# Fitting a minibinder to the loops of a glucuronyl hydrolase

How does a small helical protein hold on to a surface made mostly of loops and rich in charged and polar side chains? Water already solvates such groups well, so a binder must repay the cost of displacing it. That is the problem at this site on our target, a bacterial glucuronyl hydrolase.

Target sequence: MEKELLREAYHRILEGIKITAASTKGKFPHYADGQTGEWTCSPSGDWTGGYWNGMLWLAAASTKDSQYLNWAREWTALLEQRIESKTVFRGFLFYYGAILGSILAGDQMAKDIAIRAAKSVASQYNSNAGLIPLGDEAEEASSVGPTETNIDGVISSPLLFWASKEIGETSLVDIGINHALKHIELCIREDGSVCQSATFDPSGNLIRRYTHKGYSDNSTWGRAQAWAMMHFTLSYMWAPHEQKLLDAAIQVSDWWVRHLPDNGVAFWDFDDPGKPHTNRDTSATAIGASALLKLSCLVQDEKRGKVYQETAVKSITRLVSDYLTPTSEQDRRRPGMLLGGCFNKKLGVATESELIWGDYYLFESLGGLLGYFKPNMF

Starting minibinder, 64 residues: MRRRGDLTPEEEERYREALRAVEEFKEAMLEALEKRGVKNEEVYDAVRIGAREAKRFIDNYFAA

Predicted starting complex, target first:
């Protein structure tokens, strides 16, 4: 029964991908209105376009339908223009948008694009501070300077680790490790909760923690916690010689497990005093669930691994049951929309919406649970 | 929504009124639960999900 629920959910998402690909004409879906299903698209991908490509690569690999493969190649080619974008969030674009094409399909264009992006990202490394800064083209760039960073940007470390293995360039590993480890110092609080953002001095020492999207500077923004879980898990997966990456992944994931609501669906901020009257965030929930599935494959402690797997399955089951639009002639919305994503509550942007990154992490989690891919393959 | 653009101005007004009424109901119910001190998160979720489904029904009614 549970396997059939997951398989049916996977089918809904596959159908939604076809509809989205036909209606967006080579633009990148970013987020959609939860009532109408209308996409806000990015012409060049913003920070999220790689998630759309990633869904296409996963669909191609699991279905053997060449149309998904053709779309995956077409949209991945469109990311080439982003290789030199000055943002640490190229890690999101190229890890999901191009690396997956190399891993799942052996695609040489995707591999070339991802390697070139990794080199460009690495060229922005600040060796004095020990990290890759946000960059002038980051979403927050208009309000921040060169001495600020976000936990979100740790995604660049997996990009660099992957590229190092592909081309034998050990300096990329060193940069990636320093970048990820610096964010442990800057963003993870003593109790394992994660602050989204930090300022640092020219030597990379913490000055102040704060948040762009969380409830307050002292709160735990749901997606910040989920990003830490994912990015330290991926970093350890690709750089397993550095035990501190695994220790960080466990610390932030144990915190998540202890604080996750009983039904497995996170609130947008763990410390919003308006709970339970406030927003859930299904996108943070999907990220966290996927991270726990991956981490359950990497920890040696069988009891901890079982807790992570069971927690992830609880979240995914609830998302499919209560938040994923059905295949139904009575529903004019597209099937496979993960509803209830909260992008930016403080600014009122996409607060009960479909978010492309939420769709992606639910889709990859379902593929992992269904056996199309091992959770720790990518 | 494929067919929403086919509404007359009067139908458009009725559509917007129906959606607003559902939203007002949702917020009133959530506030009432909060004032009663209800802690069960599933009850709050049921109100939100129910409102979402009511809006879907309204969309389907006004679609051709």
């Amino acid at each position: 029964m549970e396997k059939e629920l997951l398989r049916e959910a996977y089918h809904r998402i596959l159908e939604g991908i076809k509809i989205t690909a036909a209606s967006t004409k080579g633009k990148f879906p970013h987020y959609a209105d939860g009532q109408t299903g209308e996409w806000t698209c990015s012409p060049s991908g913003d920070w999220t376009g790689g998630y759309w490509n990633g869904m296409l690569w996963l669909a191609a690999a699991s279905t053997k339908d060449s149309q998904y493969l053709n779309w995956a190649r077409e949209w991945t080619a469109l990311l080439e223009q982003r290789i030199e974008s000055k943002t640490v969030f190229r890690g999101f674009l190229f890890y999901y948008g191009a690396i997956l094409g190399s891993i799942l399909a052996g695609d040489q264009m995707a591999k070339d694009i991802a390697i070139r992006a990794a080199k460009s990202v690495a060229s922005q490394y600040n060796s004095n501070a020990g990290l890759i800064p946000l960059g002038d083209e980051a979403e927050e760039a208009s309000s921040v300077g060169p001495t600020e960073t976000n936990i979100d940007g740790v995604i660049s470390s997996p990009l660099l680790f992957w590229a190092s293995k592909e081309i034998g360039e050990t300096s990329l590993v060193d940069i990636g490790i320093n970048h990820a480890l610096k964010h442990i110092e800057l963003c993870i609080r003593e109790d394992g909760s994660v602050c989204q953002s930090a300022t640092f001095d020219p030597s990379g020492n913490l000055i102040r923690r704060y948040t762009h999207k969380g409830y307050s500077d002292n709160s735990t923004w749901g997606r910040a916690q989920a990003w830490a879980m994912m990015h330290f898990t991926l970093s350890y997966m690709w750089a397993p010689h550095e035990q501190k990456l695994l220790d960080a992944a466990i610390q932030v994931s144990d915190w998540w497990v202890r604080h996750l609501p009983d039904n497995g669906v996170a609130f947008w901020d763990f410390d919003d005093p308006g709970k339970p009257h406030t927003n859930r965030d299904t996108s943070a929930t999907a990220i966290g669930a996927s991270a726990l599935l991956k981490l359950s494959c990497l920890v040696q402690d069988e009891k901890r691994g079982k807790v992570y797997q069971e927690t992830a399955v609880k979240s995914i089951t609830r998302l499919v049951s209560d938040y994923l639009t059905p295949t139904s002639e009575q529903d004019r919305r597209r099937p496979g929309m993960l509803l209830g994503g909260c992008f930016n509550k403080k600014l009122g942007v996409a607060t009960e919406s479909e978010l492309i990154w939420g769709d992606y992490y639910l889709f990859e989690s379902l593929g992992g649970l269904l056996g199309y891919f091992k959770p720790n393959m990518f | 929504m494929r067919r929403r653009g086919d509404l007359t101005p009067e139908e458009e007004e009725r559509y917007r009124e129906a959606l607003r009424a559902v939203e007002e109901f949702k917020e009133a119910m959530l506030e009432a639960l909060e004032k009663r001190g209800v802690k069960n998160e599933e009850v709050y979720d049921a109100v939100r999900i129910g409102a979402r489904e009511a809006k879907r029904f309204i969309d389907n009614y006004f679609a051709a």

Every structure and every effect on binding described here is computed, with none measured in a laboratory.

## Trial 1: p.Arg48Trp

Does p.Arg48Trp, in the binder's second helix, make a better binder than the starting design?

Prediction: Yes, a better binder. Arginine hydrogen-bonds to the backbone of target Pro276, His277 and Thr278 and rests against His277. Tryptophan instead lies against target Thr278, Asn279 and Glu352. A broad ring may gain more by covering this surface than arginine gains from bonds that water could also supply. The swap is carried forward.

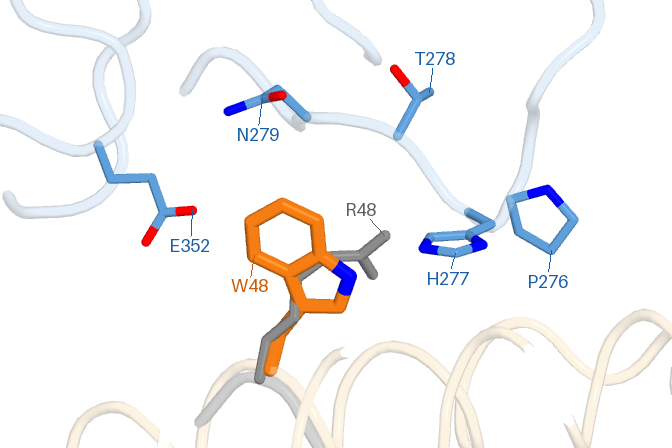
The p.Arg48Trp swap, with the old side chain gray, the new one orange, and target Pro276, His277, Thr278, Asn279 and Glu352 blue. Dashes in these pictures mark polar contacts in a single prediction; the text follows the consensus of the predictions, so the two can differ.

## Trial 2: p.Tyr44Glu

Does p.Tyr44Glu, a helical turn earlier, disrupt association with the target?

Prediction: Yes, severely, compared with the best design so far. Tyrosine sits against target Pro276 and His277, whose rings suit an aromatic partner. With glutamate, the binder cannot be placed reliably, so its contacts are unknown. Trading ring packing for a charge that prefers water is a plausible cause. Tyr44 stays.

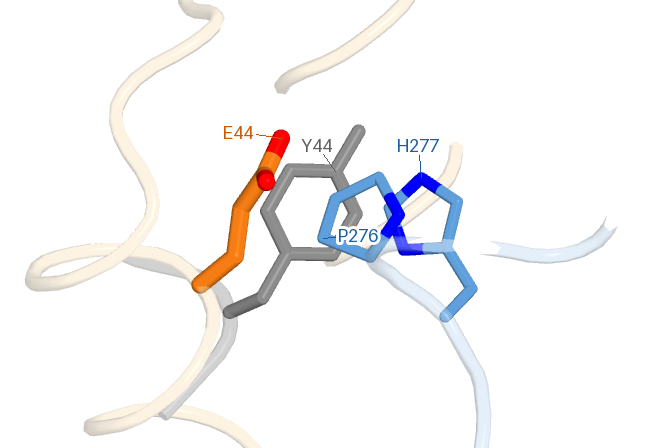
The p.Tyr44Glu swap beside target Pro276 and His277.

## Trial 3: p.Asn60Ser

Which binds more tightly, the p.Asn60Ser variant or the best design so far?

Prediction: Neither; they look equivalent. Late in the second helix, asparagine hydrogen-bonds to the backbone of target Gln330 and Arg332 and leans on Arg332. Serine keeps only the Gln330 bond, while binder Asp59 gains packing and a salt bridge with Arg332, perhaps offsetting the loss. Asn60 stays.

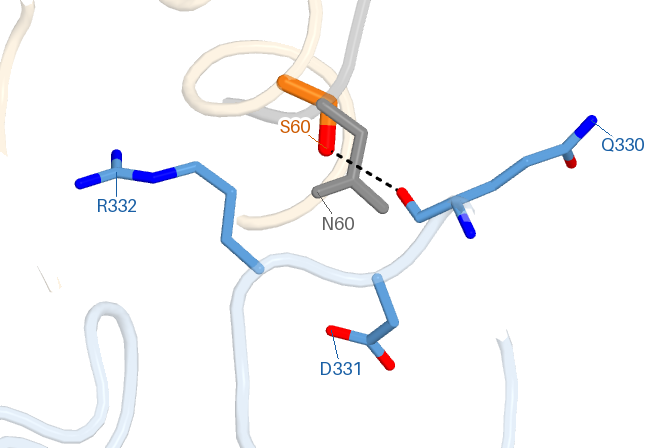
The p.Asn60Ser swap beside target Gln330, Asp331 and Arg332.

## Trial 4: p.Asp59Thr

Should we consider p.Asp59Thr a downgrade from the best design so far?

Prediction: No, an upgrade. Aspartate at this second-helix position only grazes target Gln35. Threonine brushes both Gln35 and Thr36, and the backbone of binder Arg56 gains a hydrogen bond to Gln35. A neutral side chain may be easier to settle against these uncharged residues, though such light contacts explain little. The swap is carried forward.

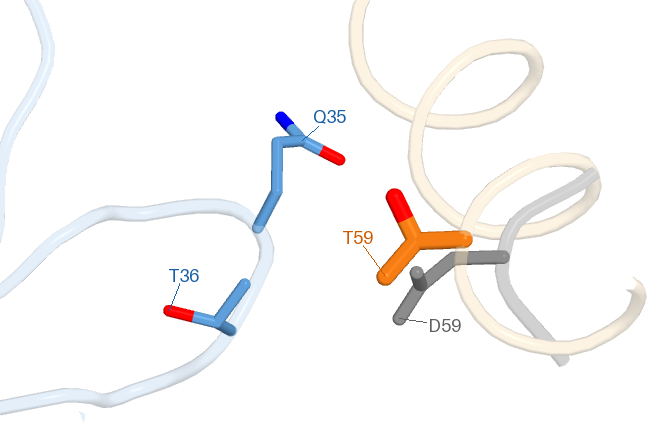
The p.Asp59Thr swap beside target Gln35 and Thr36.

## Trial 5: p.Glu53Gln

Is the effect of p.Glu53Gln on affinity positive, negative or null?

Prediction: Strongly negative, relative to the best design so far. Glutamate, midway along the second helix, forms a salt bridge with target Arg333. Glutamine has similar reach but no charge, and finds no lasting contact. Binder Arg56 also loses its bond to the backbone of target Gln330, while binder Arg52 leaves Arg333 and meets target Tyr323. The missing charge may unsettle this arginine-rich patch. Glu53 stays.

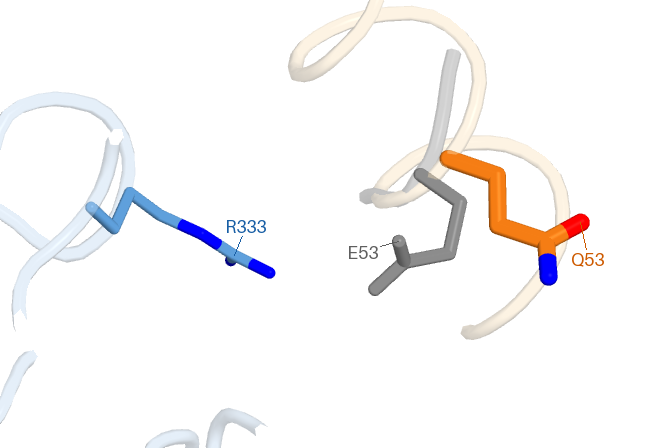
The p.Glu53Gln swap beside target Arg333.

## Trial 6: p.Glu42Tyr

Where does p.Glu42Tyr belong: stronger binder, weaker binder or no change?

Prediction: A far weaker binder than the best design so far. Early in the second helix, glutamate makes a salt bridge with target Arg318. Tyrosine lies against target Asn263 and Arg318, and binder Glu41 loses its packing with target Pro276. The ring apparently cannot replace the charge pair, and its bulk may displace its neighbour. Glu42 stays.

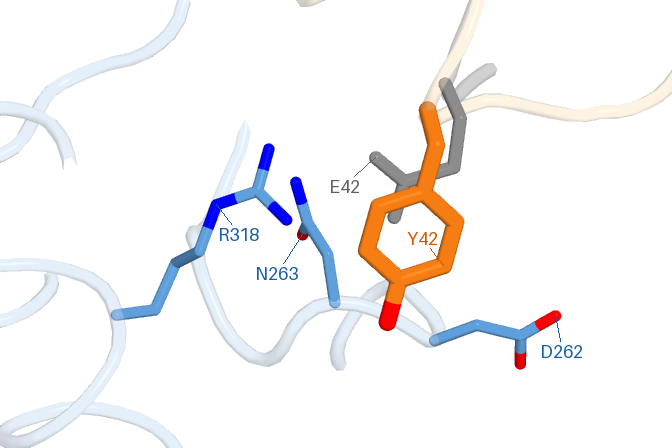
The p.Glu42Tyr swap beside target Asp262, Asn263 and Arg318.

## Trial 7: p.Glu42Arg

Is the p.Glu42Arg variant a better binder than the best design so far?

Prediction: No, a poorer binder. The salt bridge to target Arg318 disappears, and the new arginine finds no steady partner. Repulsion may contribute, but neutral tyrosine also loses ground here, so the likelier shared cause is removal of the acid. Glu42 again stays.

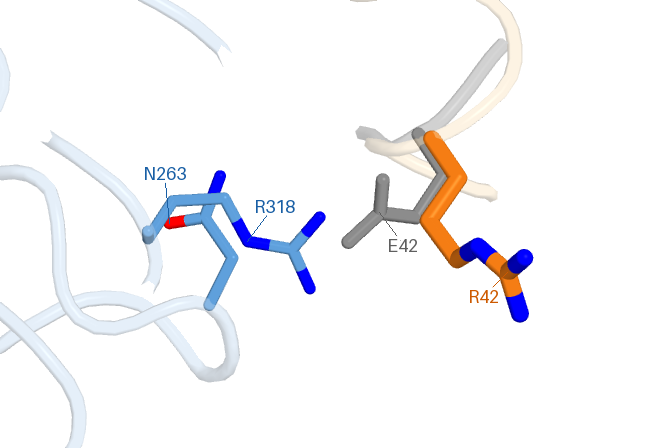
The p.Glu42Arg swap beside target Asn263 and Arg318.

## Trial 8: p.Glu41Phe

Does p.Glu41Phe, early in the second helix, disrupt association with the target?

Prediction: Yes, it falls far behind the best design so far. Glutamate both rests against target Phe267 and Pro276 and forms a salt bridge with target Arg280. Phenylalanine preserves only the packing. Farther away, binder Arg56 loses its bond to the backbone of target Gln330, and binder Arg52 parts from target Arg333. Hydrophobic contact alone seems insufficient here. Glu41 stays.

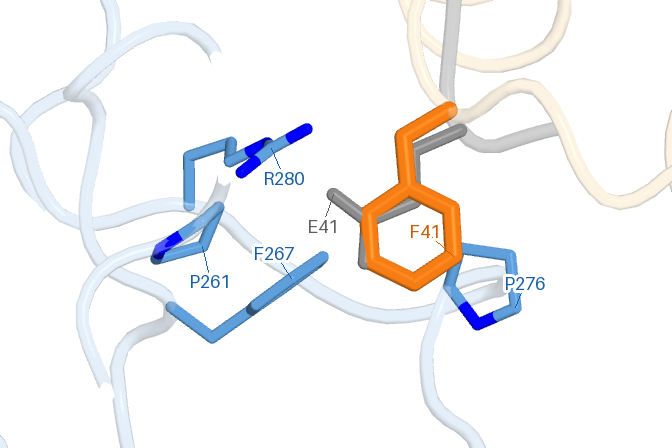
The p.Glu41Phe swap beside target Pro261, Phe267, Pro276 and Arg280.

## Trial 9: p.Ala63Leu

Compare p.Ala63Leu with the best design so far: which binds more tightly?

Prediction: The p.Ala63Leu variant. At the end of the second helix, alanine scarcely reaches target Arg332. Leucine nestles against both Arg332 and target Thr36. Its longer hydrocarbon side chain probably covers the nonpolar parts that even these polar residues offer. The swap is carried forward.

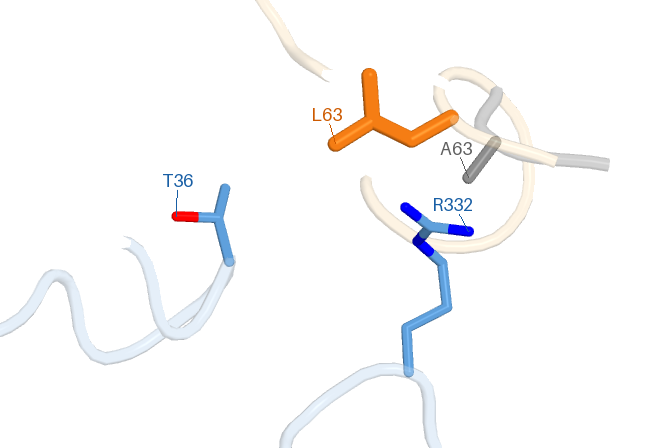
The p.Ala63Leu swap beside target Thr36 and Arg332.

## Trial 10: p.Glu41Lys

Would you call p.Glu41Lys a downgrade from the best design so far?

Prediction: Yes, a large downgrade. Glutamate touches target Phe267 and Pro276 and pairs with Arg280, whereas the lysine variant yields no trustworthy bound arrangement. Lysine would presumably bring positive charge toward that arginine. Together with the phenylalanine result, this suggests that the negative charge matters. Glu41 stays.

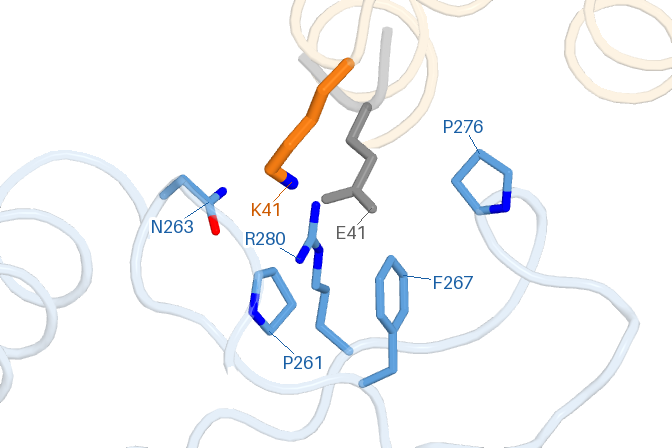
The p.Glu41Lys variant laid onto the earlier design's pose, beside target Pro261, Asn263, Phe267, Pro276 and Arg280.

## Trial 11: p.Arg4Val

Does p.Arg4Val, in the binder's opening loop, have a positive, negative or null effect on affinity?

Prediction: Essentially null against the best design so far. Arginine only skims target Glu38. Valine hydrogen-bonds to it through the binder backbone, and binder Met1 gains contact with target Thr36. Elsewhere, target Arg333 loses its salt bridge with binder Glu53 but also its closeness to the like-charged binder Arg52. These changes may cancel, which cautions against treating that bridge as indispensable. Arg4 stays.

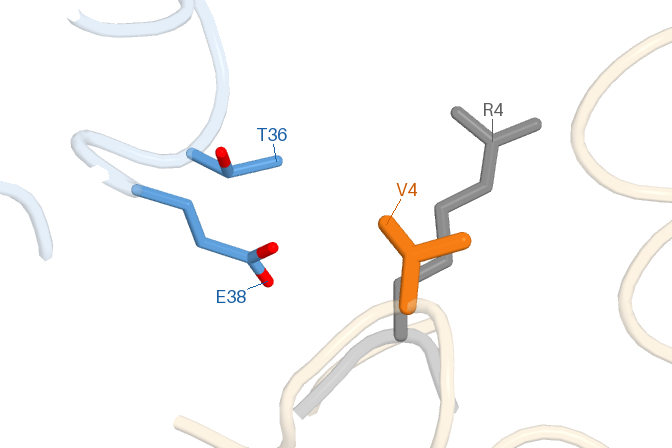
The p.Arg4Val swap beside target Thr36 and Glu38.

## Trial 12: p.Arg52Asn

How would you sort p.Arg52Asn: stronger binder, weaker binder or no change?

Prediction: A weaker binder than the best design so far. From the middle of the second helix, arginine hydrogen-bonds to the backbone of target Asp322 and lies against target Leu339, despite the nearby positive charge of target Arg333. The shorter asparagine bonds to target Glu352 instead, and binder Glu53 loses its bridge to Arg333. Arginine's reach seems worth the repulsion. Arg52 stays.

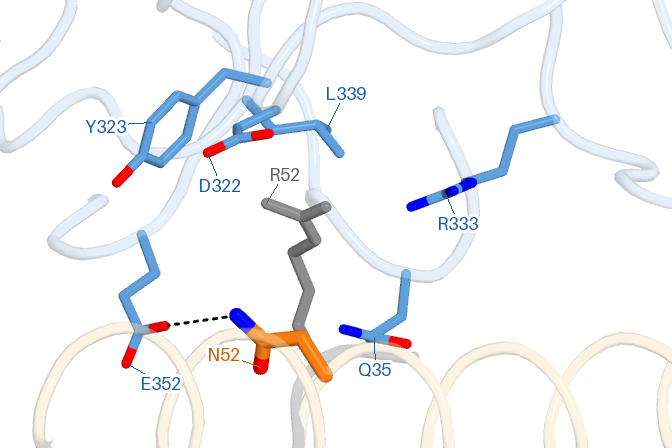
The p.Arg52Asn swap among target Gln35, Asp322, Tyr323, Arg333, Leu339 and Glu352.

## Trial 13: p.Glu53Asp

Does p.Glu53Asp give a better binder than the best design so far?

Prediction: No, a poorer one. Glutamate pairs with target Arg333; aspartate keeps the charge but, a carbon shorter, holds no stable contact. Like-charge encounters also vanish, between binder Glu23 and target Glu352 and between binder Arg52 and target Arg333, without rescuing the variant. Read alongside glutamine, this suggests that both length and charge count. Glu53 stays.

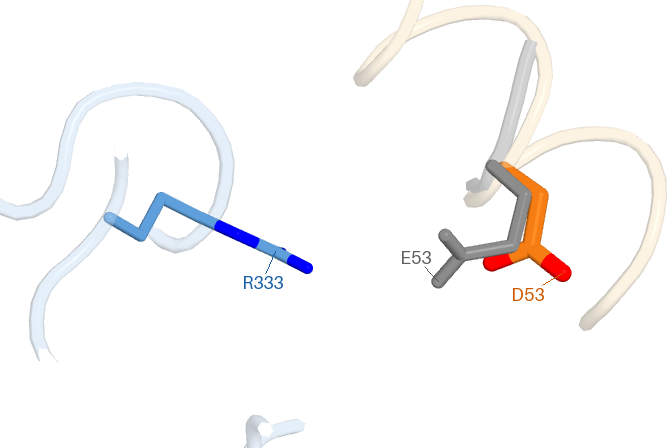
The p.Glu53Asp swap beside target Arg333.

## What does this target want?

The best design overall combines p.Arg48Trp, p.Asp59Thr and p.Ala63Leu. It is predicted to bind far better than the start, with a confidently modelled interface.

Final sequence: MRRRGDLTPEEEERYREALRAVEEFKEAMLEALEKRGVKNEEVYDAVWIGAREAKRFITNYFLA

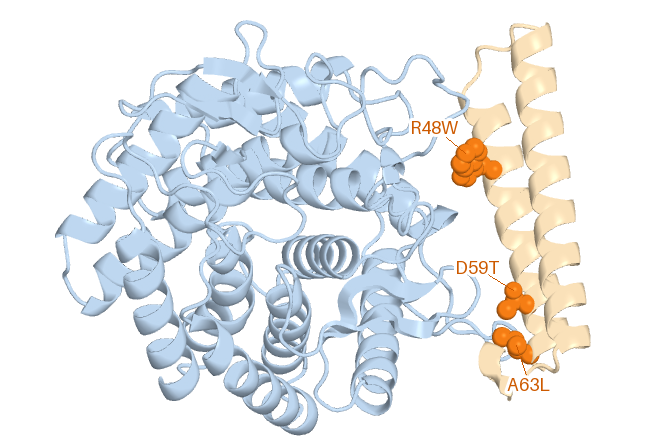
The whole final complex, with the target pale blue, the binder pale orange, and the changed side chains Trp48, Thr59 and Leu63 as orange spheres.

The binder's second helix carries most of the modelled interface. Along it, the predictions favor glutamates at positions 41, 42 and 53, facing target Arg280, Arg318 and Arg333 respectively, and a long arginine at 52 reaching target Asp322 and Leu339. They also favor aromatic rings, Tyr44 and Trp48, against the target loop from Pro276 to Asn279. Toward the helix's end, they prefer neutral threonine at 59 beside target Gln35 and Thr36, and hydrophobic leucine at 63 against target Thr36 and Arg332. Binder positions 4 and 60 each tolerate the one swap tried.

The predictions argue against neutralizing or reversing those glutamates, shortening the side chain at 52 or 53, or replacing the ring at 44 with an acid. They favor added packing where it leaves the binder's paired acids in place.